Designing a nanobody against a VRR-NUC domain-containing protein

Target sequence: MTLEQKIQNDIMVAMARHGCTVFRSNAGTVQTKFGTVIKLAPKGWPDITGFRHSDGKIILIEVKNETGKLRKDQIKFQKFIENKPVLYGVCRSVEDAIGLIESN

Starting nanobody, numbered sequentially along the chain: DVQLVESGGGLVQPGGSLRLSCAASESFFKNKNLAWYRQGPGEQRELVAVIRLSGRTSYADSVKGRFTISRDNAKNMVYLLMSNLRPEDTAVYYCNRLYLDPWGQGTQVTVSS

In silico complex, binder last:
Amino acid sequence: MTLEQKIQNDIMVAMARHGCTVFRSNAGTVQTKFGTVIKLAPKGWPDITGFRHSDGKIILIEVKNETGKLRKDQIKFQKFIENKPVLYGVCRSVEDAIGLIESN
Amino acid sequence: DVQLVESGGGLVQPGGSLRLSCAASESFFKNKNLAWYRQGPGEQRELVAVIRLSGRTSYADSVKGRFTISRDNAKNMVYLLMSNLRPEDTAVYYCNRLYLDPWGQGTQVTVSS
């Protein structure tokens, strides 16, 4: 398990305990063993998607370790989403994620 | 093309004061909640102060009553006035939009006699 996967798992547990429903989101495409191509979330879509129970606001969390950098598609997504009425953030710890949902 | 420039750090004695400044382009700061964070040696970056579009401010418990965040929208500046500094305030201080990337280089604050 990578450090980012551990941080992501911990954030998801914390979100569930703080009045949110969240799930892991996968971006890009997958190919089934029968050759079918299935489109997932758009490129750059964050690692965690969900909503806050109190008001229904969409939660979008990109998970990085301390030194991790956004890829080009993630930078493009951030610029697109940062002015939308959703709870978006780049989180490097459980504390970041809790702060995101409590301060907005 | 994003440039965050933190400044105003330095060496100060316990009980002293410093005023940190942060500049960025209008497009980077406009219509954003802004924050100061800090990172001490071997520690994770922690949120220190927030100033929202509404003007509402909030502070970490460890700095409440000693630090003041403010912003100047006309100059695209955010400030952190630090008073009654303690050795535990020693850290690299960063400004940013709340929970967004990328980060500047920060400005070092060292509180030591």
């Amino acid at each position: 398990m990578t450090l980012e996967q551990k941080i992501q798992n911990d954030i998801m547990v914390a979100m569930a305990r703080h009045g949110c429903t969240v799930f892991r989101s996968n971006a890009g495409t997958v190919q089934t063993k029968f050759g079918t191509v299935i489109k997932l979330a758009p490129k750059g879509w964050p690692d965690i998607t969900g909503f806050r129970h109190s008001d229904g606001k969409i939660i979008l969390i990109e998970v990085k370790n301390e030194t991790g950098k956004l890829r080009k598609d993630q930078i493009k997504f951030q610029k697109f989403i940062e002015n939308k009425p959703v709870l978006y953030g780049v989180c490097r710890s459980v504390e970041d994620a809790i702060g995101l949902i409590e301060s907005n | 093309d994003v440039q965050l420039v933190e400044s105003g750090g330095g060496l100060v004695q316990p009980g002293g004061s410093l005023r940190l400044s942060c500049a960025a382009s209008e497009s980077f700061f406009k219509n954003k909640n802004l924050a100061w964070y800090r990172q001490g040696p071997g520690e994770q970056r922690e949120l220190v102060a927030v100033i929202r579009l509404s003007g509402r401010t909030s502070y970490a418990d460890s700095v409440k009553g000693r630090f003041t965040i403010s912003r100047d929208n006309a100059k695209n500046m955010v400030y952190l006035l630090m008073s009654n500094l303690r050795p535990e305030d020693t850290a690299v201080y960063y400004c940013n939009r709340l929970y967004l990337d990328p980060w500047g280089q920060g400005t070092q604050v060292t509180v030591s006699s």

All structures and binding outcomes here are computed predictions, untested by experiment.

1. What happens when the binder's CDR1 takes the mutation N33->D? The predicted effect is negative. N33 only grazes target N104, yet the aspartate variant has no reliable binding pose. The added charge may be unwelcome, but so light a contact does not explain the result. The starting design remains the running best.

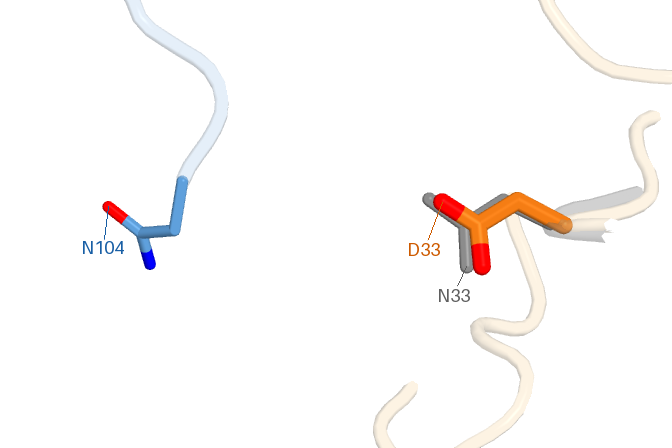
N33->D beside target N104, with the old side chain in gray, the new one in orange and target residues in blue. Here and below, any dashes link polar atoms that lie close in one sampled model; the description keeps to bonds found in a majority of the models.

2. How does the binder fare with R52->K in CDR2 and L98->F in CDR3? It is far superior by the score. R52 and L98 each only brushed target S103. K52 now brushes target S103 and N104, while the larger F98 ring packs against both and against target L100. Elsewhere, binder Q44 settles against target E95, binder L100 reaches target E82, and binder Q39 loses its hydrogen bond to target E66. This trial alone cannot divide the credit, and both mutations enter the running best.

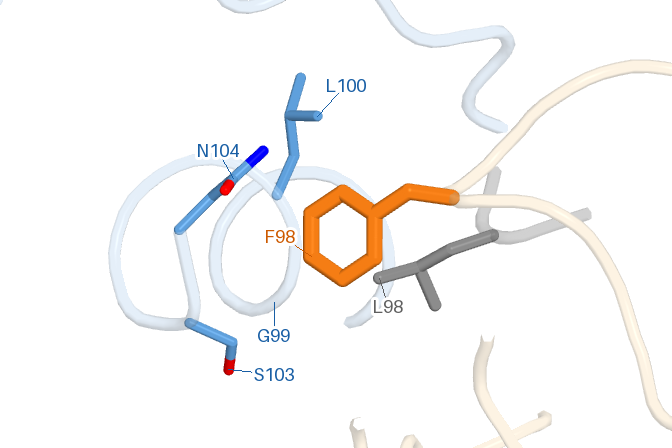
L98->F with target G99, L100, S103 and N104.

3. What does L100->D do in the binder's CDR3? It is predicted to weaken binding greatly. The leucine rests against target Q78, E82 and Y88, whereas the aspartate variant cannot be placed with confidence. A likely reason is that aspartate removes nonpolar surface and brings a negative charge close to target E82.

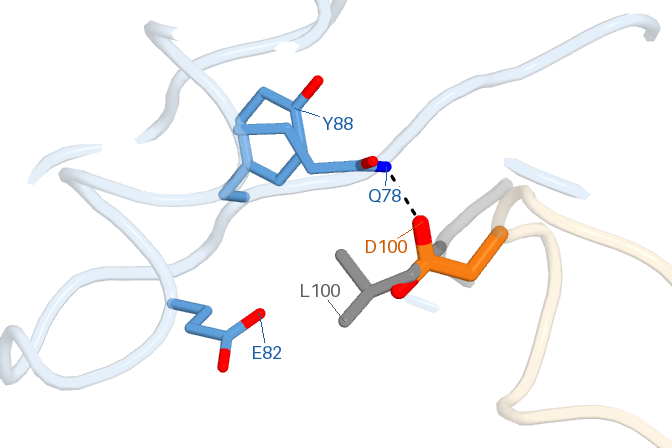
L100->D with target Q78, E82 and Y88.

4. What if the binder takes N33->K and F98->D together? The pair is expected to hurt badly. N33's faint contact with target N104 and F98's packing on target L100, S103 and N104 give way to an uncertain pose. A carboxylate is probably a poor neighbor for the target's leucine, though the new lysine could also be responsible.

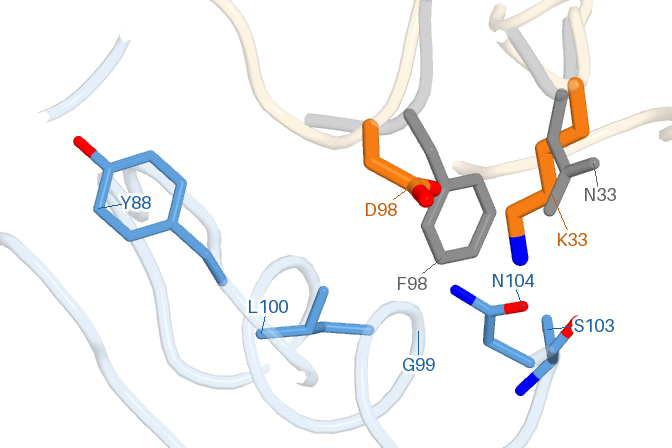
F98->D and N33->K, laid onto the earlier design's pose, with target Y88, L100, S103 and N104.

5. How do the binder mutations K52->T and F98->Y compare with the running best? They are far inferior by the score, with no dependable pose. K52 and F98 both met target S103 and N104, the ring also covering target L100. Threonine gives up length and charge, tyrosine adds a hydroxyl, and either change might account for the loss.

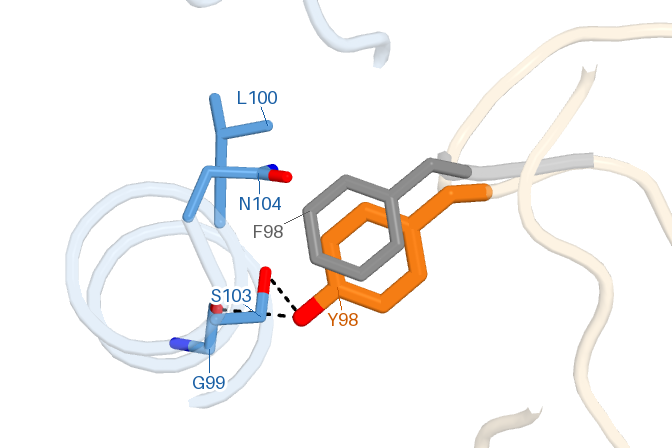
F98->Y with target G99, L100, S103 and N104.

6. What comes of two histidines in the binder's CDR3, Y99->H and L100->H? The predicted effect is strongly negative. Binder Y99 hydrogen-bonds backbone to backbone with V90 in a target strand and lies against D96, G99 and L100 in a target helix. Its leucine neighbor packs on target Q78, E82 and Y88. No reliable pose emerges with the histidines, perhaps because they are too polar for this snug packing.

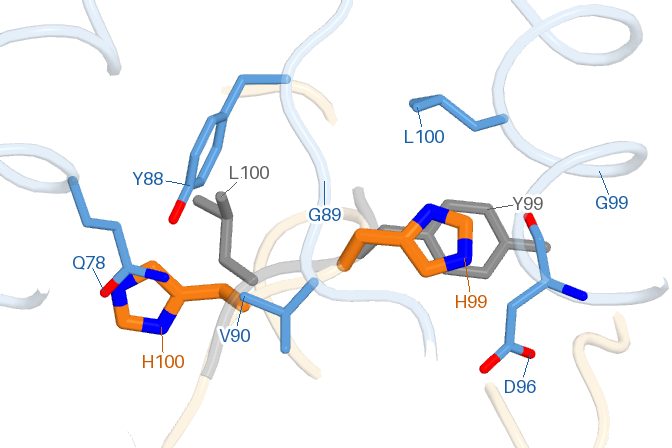
Y99->H and L100->H with target Q78, Y88, V90, D96, G99 and L100.

7. What is the effect of D101->S in the binder's CDR3? It is predicted to be highly damaging. D101 forms a salt bridge with target R92, packs against target L70 and V90, and hydrogen-bonds through its backbone to target Q78. The serine variant has no settled pose. Serine retains the backbone groups, so the missing charge and shorter reach are the likely causes.

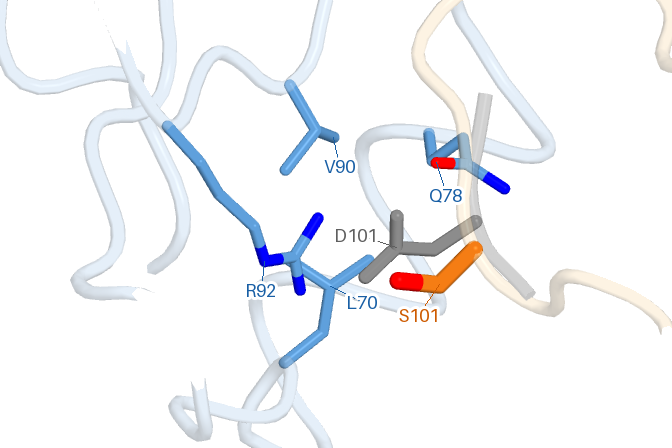
D101->S, laid onto the earlier design's pose, with target L70, Q78, V90 and R92.

8. How does the binder respond to L100->A? The mutation is expected to hurt severely. Where leucine filled the space beside target Q78, E82 and Y88, alanine offers only a methyl group, and the pose becomes uncertain. Since alanine is uncharged, this suggests that the position needs nonpolar bulk, and that avoiding a negative charge is not enough.

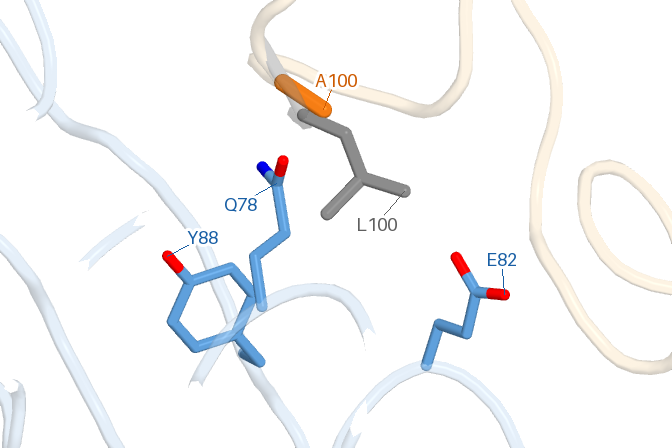
L100->A with target Q78, E82 and Y88.

9. What does the binder mutation Y99->N bring? A large weakening of binding is predicted, with no trustworthy pose. Asparagine could in principle keep the backbone bond to target V90, but it has no broad ring to lay against target D96, G99 and L100. That side-chain packing probably helps hold CDR3 in place.

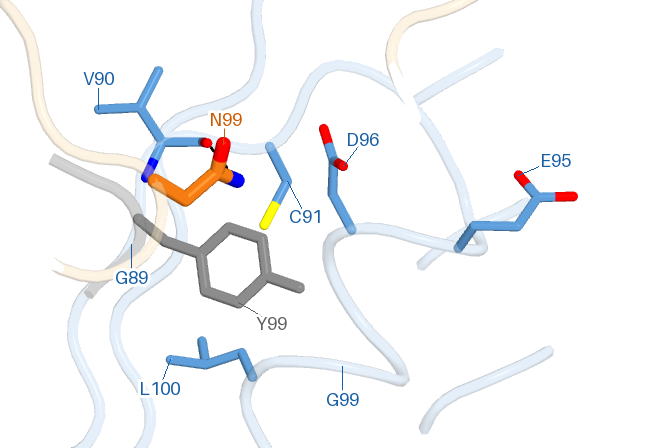
Y99->N with target V90, D96, G99 and L100.

10. What about Y99->L with L100->I in the binder? The variant is inferior by the score. L99 keeps the backbone bond to target V90 and packs on target G89 and D96, but no longer covers target G99 and L100. I100 holds on to target Q78 and Y88 and loses E82. Binder K32 also loses its packing and salt bridge with target E82, and binder Q44 leaves target E95. Nonpolar replacements seem able to preserve the pose while fitting it less completely.

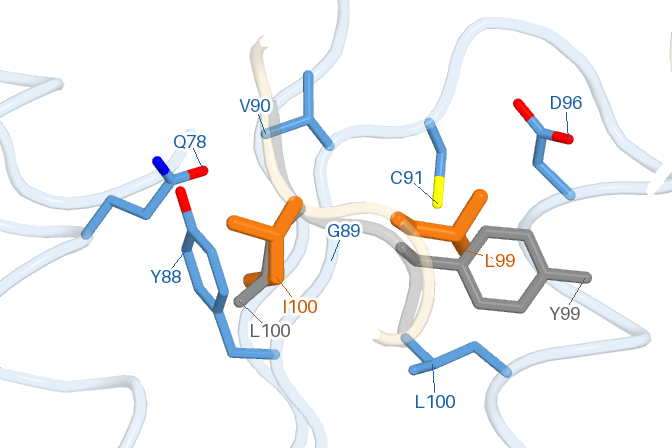
Y99->L and L100->I with target Q78, Y88, G89, V90, D96 and L100.

11. Where do K52->R and F98->M leave the binder? The predicted effect is large and negative. R52 replaces lysine's light contacts with a hydrogen bond to the backbone of target S103. M98 only skims target S103 and N104, losing the ring's packing on target L100, and binder Q44 parts from target E95. Either mutation may be at fault, and a new hydrogen bond evidently does not guarantee a better prediction.

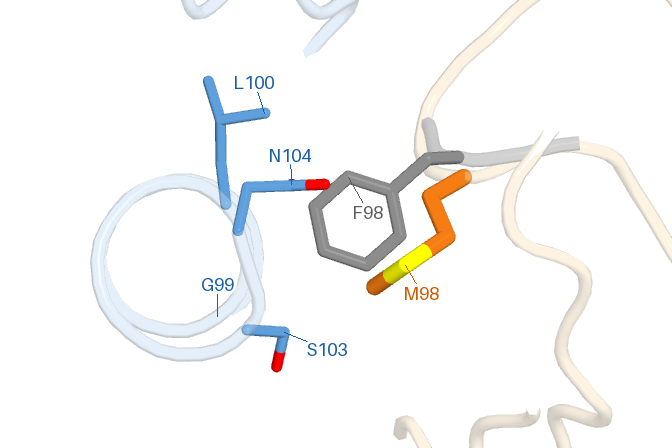
F98->M with target G99, L100, S103 and N104.

12. What follows from R97->F in the binder's CDR3? It is predicted to weaken binding sharply. Arginine forms a salt bridge with target E82, while phenylalanine finds no lasting contact with the target. Binder Q44 also loses its packing on target E95. The acidic target residue appears to need a positive partner, a role that a neutral ring cannot fill.

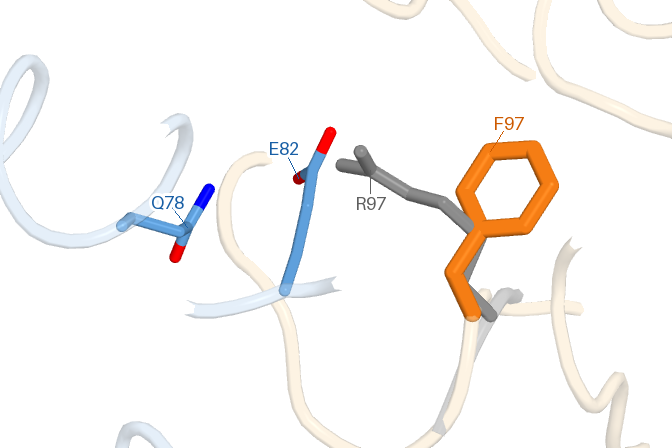
R97->F with target Q78 and E82.

13. How does the binder do when Y99->L is paired with L100->T? It is far inferior by the score. The original residues' contacts, including tyrosine's with target V90 and leucine's with target Q78, E82 and Y88, give way to an unreliable pose. This variant differs from trial 10 only in having threonine instead of isoleucine, which again points to a need for nonpolar bulk at binder position 100.

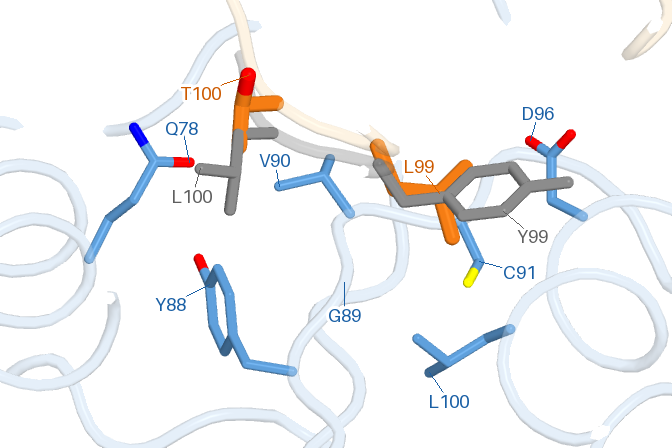
Y99->L and L100->T with target Q78, Y88, V90, D96 and L100.

14. What does the binder mutation D101->W do? It is expected to hurt greatly, and no convincing pose is found. Tryptophan offers more nonpolar surface for target L70 and V90, but cannot form aspartate's salt bridge with target R92 and may crowd the site. With both a small and a large neutral replacement faring poorly, the charge looks important.

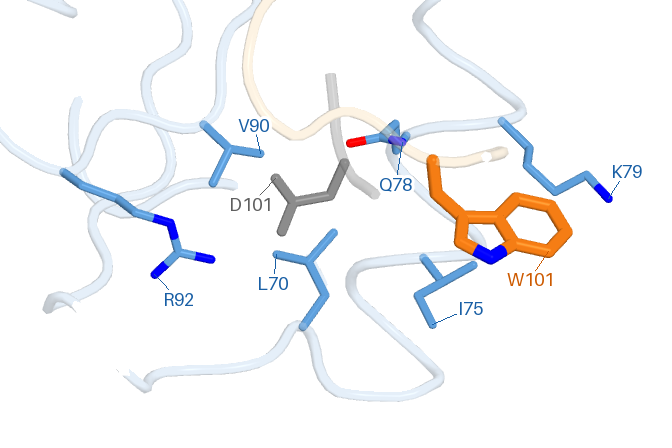
D101->W with target L70, Q78, V90 and R92.

15. What happens when F98->L restores the binder's original residue? The mutation is predicted to be advantageous. The ring's packing on target L100, S103 and N104 gives way to light contact with target Y88, S103 and N104, so the contacts do not explain the gain. The variant becomes the running best. It differs from the start only by R52->K, which shows that the lysine delivers a predicted improvement without the phenylalanine.

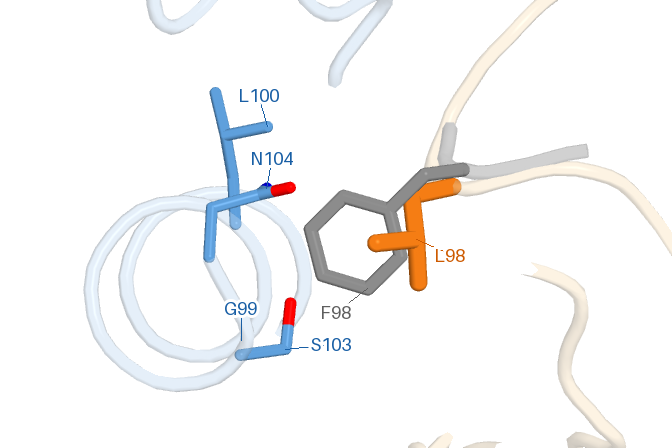
F98->L with target G99, L100, S103 and N104.

16. How do the binder mutations L98->Q and Y99->F perform? They are predicted to be very damaging. Q98 lacks even leucine's light contacts with the target. F99 keeps the backbone bond to target V90 and the packing on target G99 and L100, but loses target D96. Binder K32's salt bridge with target E82 also disappears. The tyrosine hydroxyl may matter, but its removal cannot be separated from the polar change next door.

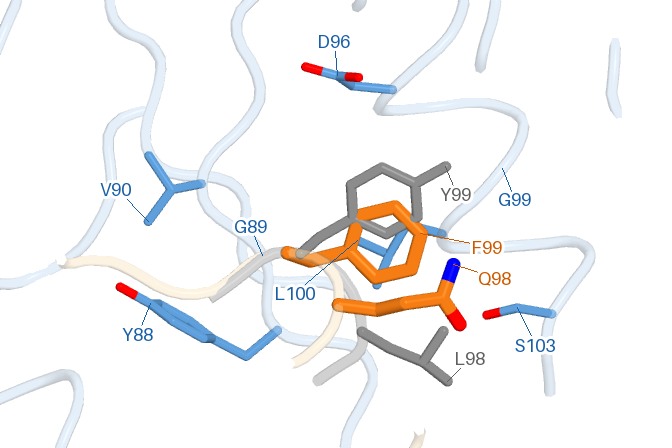
L98->Q and Y99->F with target Y88, V90, D96, G99, L100 and S103.

17. What is the result of K52->R with L98->G in the binder? The pair is far inferior by the score. R52 brushes target E102 instead of S103 and N104. G98 grazes target Y88, G89, L100 and N104, where leucine grazed Y88, S103 and N104. Binder V50 gains packing on target S103, but binder K32 loses its salt bridge to target E82 and binder D101 loses its packing on target L70. Glycine may loosen CDR3, although the return to arginine could also contribute.

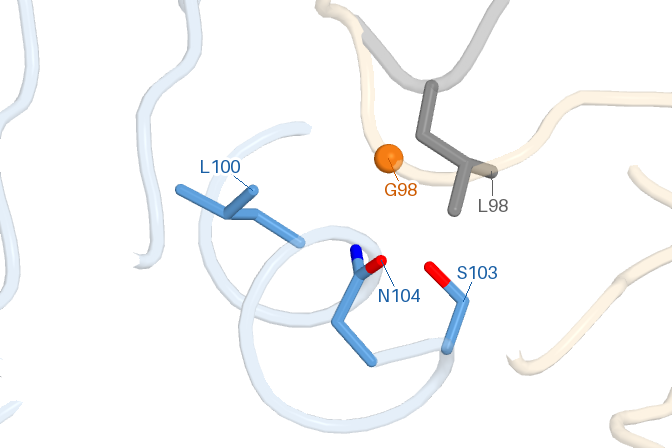
L98->G with target L100, S103 and N104.

The best design overall comes from trial 15 and carries only R52->K. It is far superior to the start by the score and has a confidently predicted interface, although lysine's faint contacts do not explain so large a gain.

Final sequence: DVQLVESGGGLVQPGGSLRLSCAASESFFKNKNLAWYRQGPGEQRELVAVIKLSGRTSYADSVKGRFTISRDNAKNMVYLLMSNLRPEDTAVYYCNRLYLDPWGQGTQVTVSS

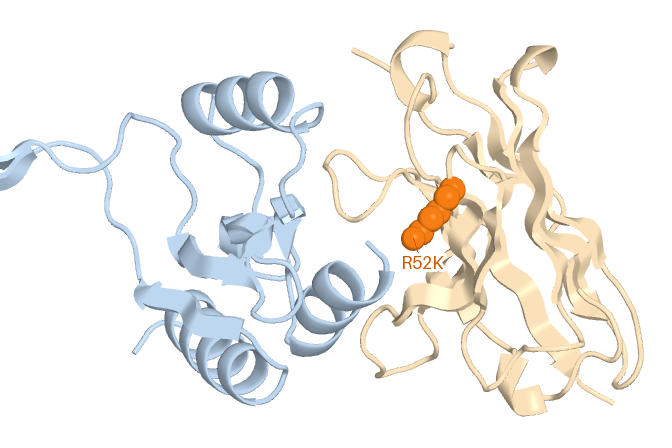
The whole final complex, with the target in pale blue, the binder in pale orange and the changed side chain as orange spheres.

For this target, the predictions favor an interface carried by the binder's CDR3. Binder Y99 bonds to the backbone of target V90 and lays a large aromatic side chain against target D96, G99 and L100. Binder L100 supplies nonpolar bulk against target Q78, E82 and Y88. Complementary charges flank them, with binder R97 pairing with target E82 and binder D101 with target R92. In CDR1, binder K32 adds a second salt bridge to target E82 and a hydrogen bond to target N83, though it was never mutated.

At the edge of the interface, the predictions prefer lysine to arginine at binder position 52, leucine to phenylalanine at 98, and asparagine to aspartate at 33. They argue against small or polar replacements at binder positions 99 and 100, against removing the charges at 97 and 101, and against assuming that more contact means a better design.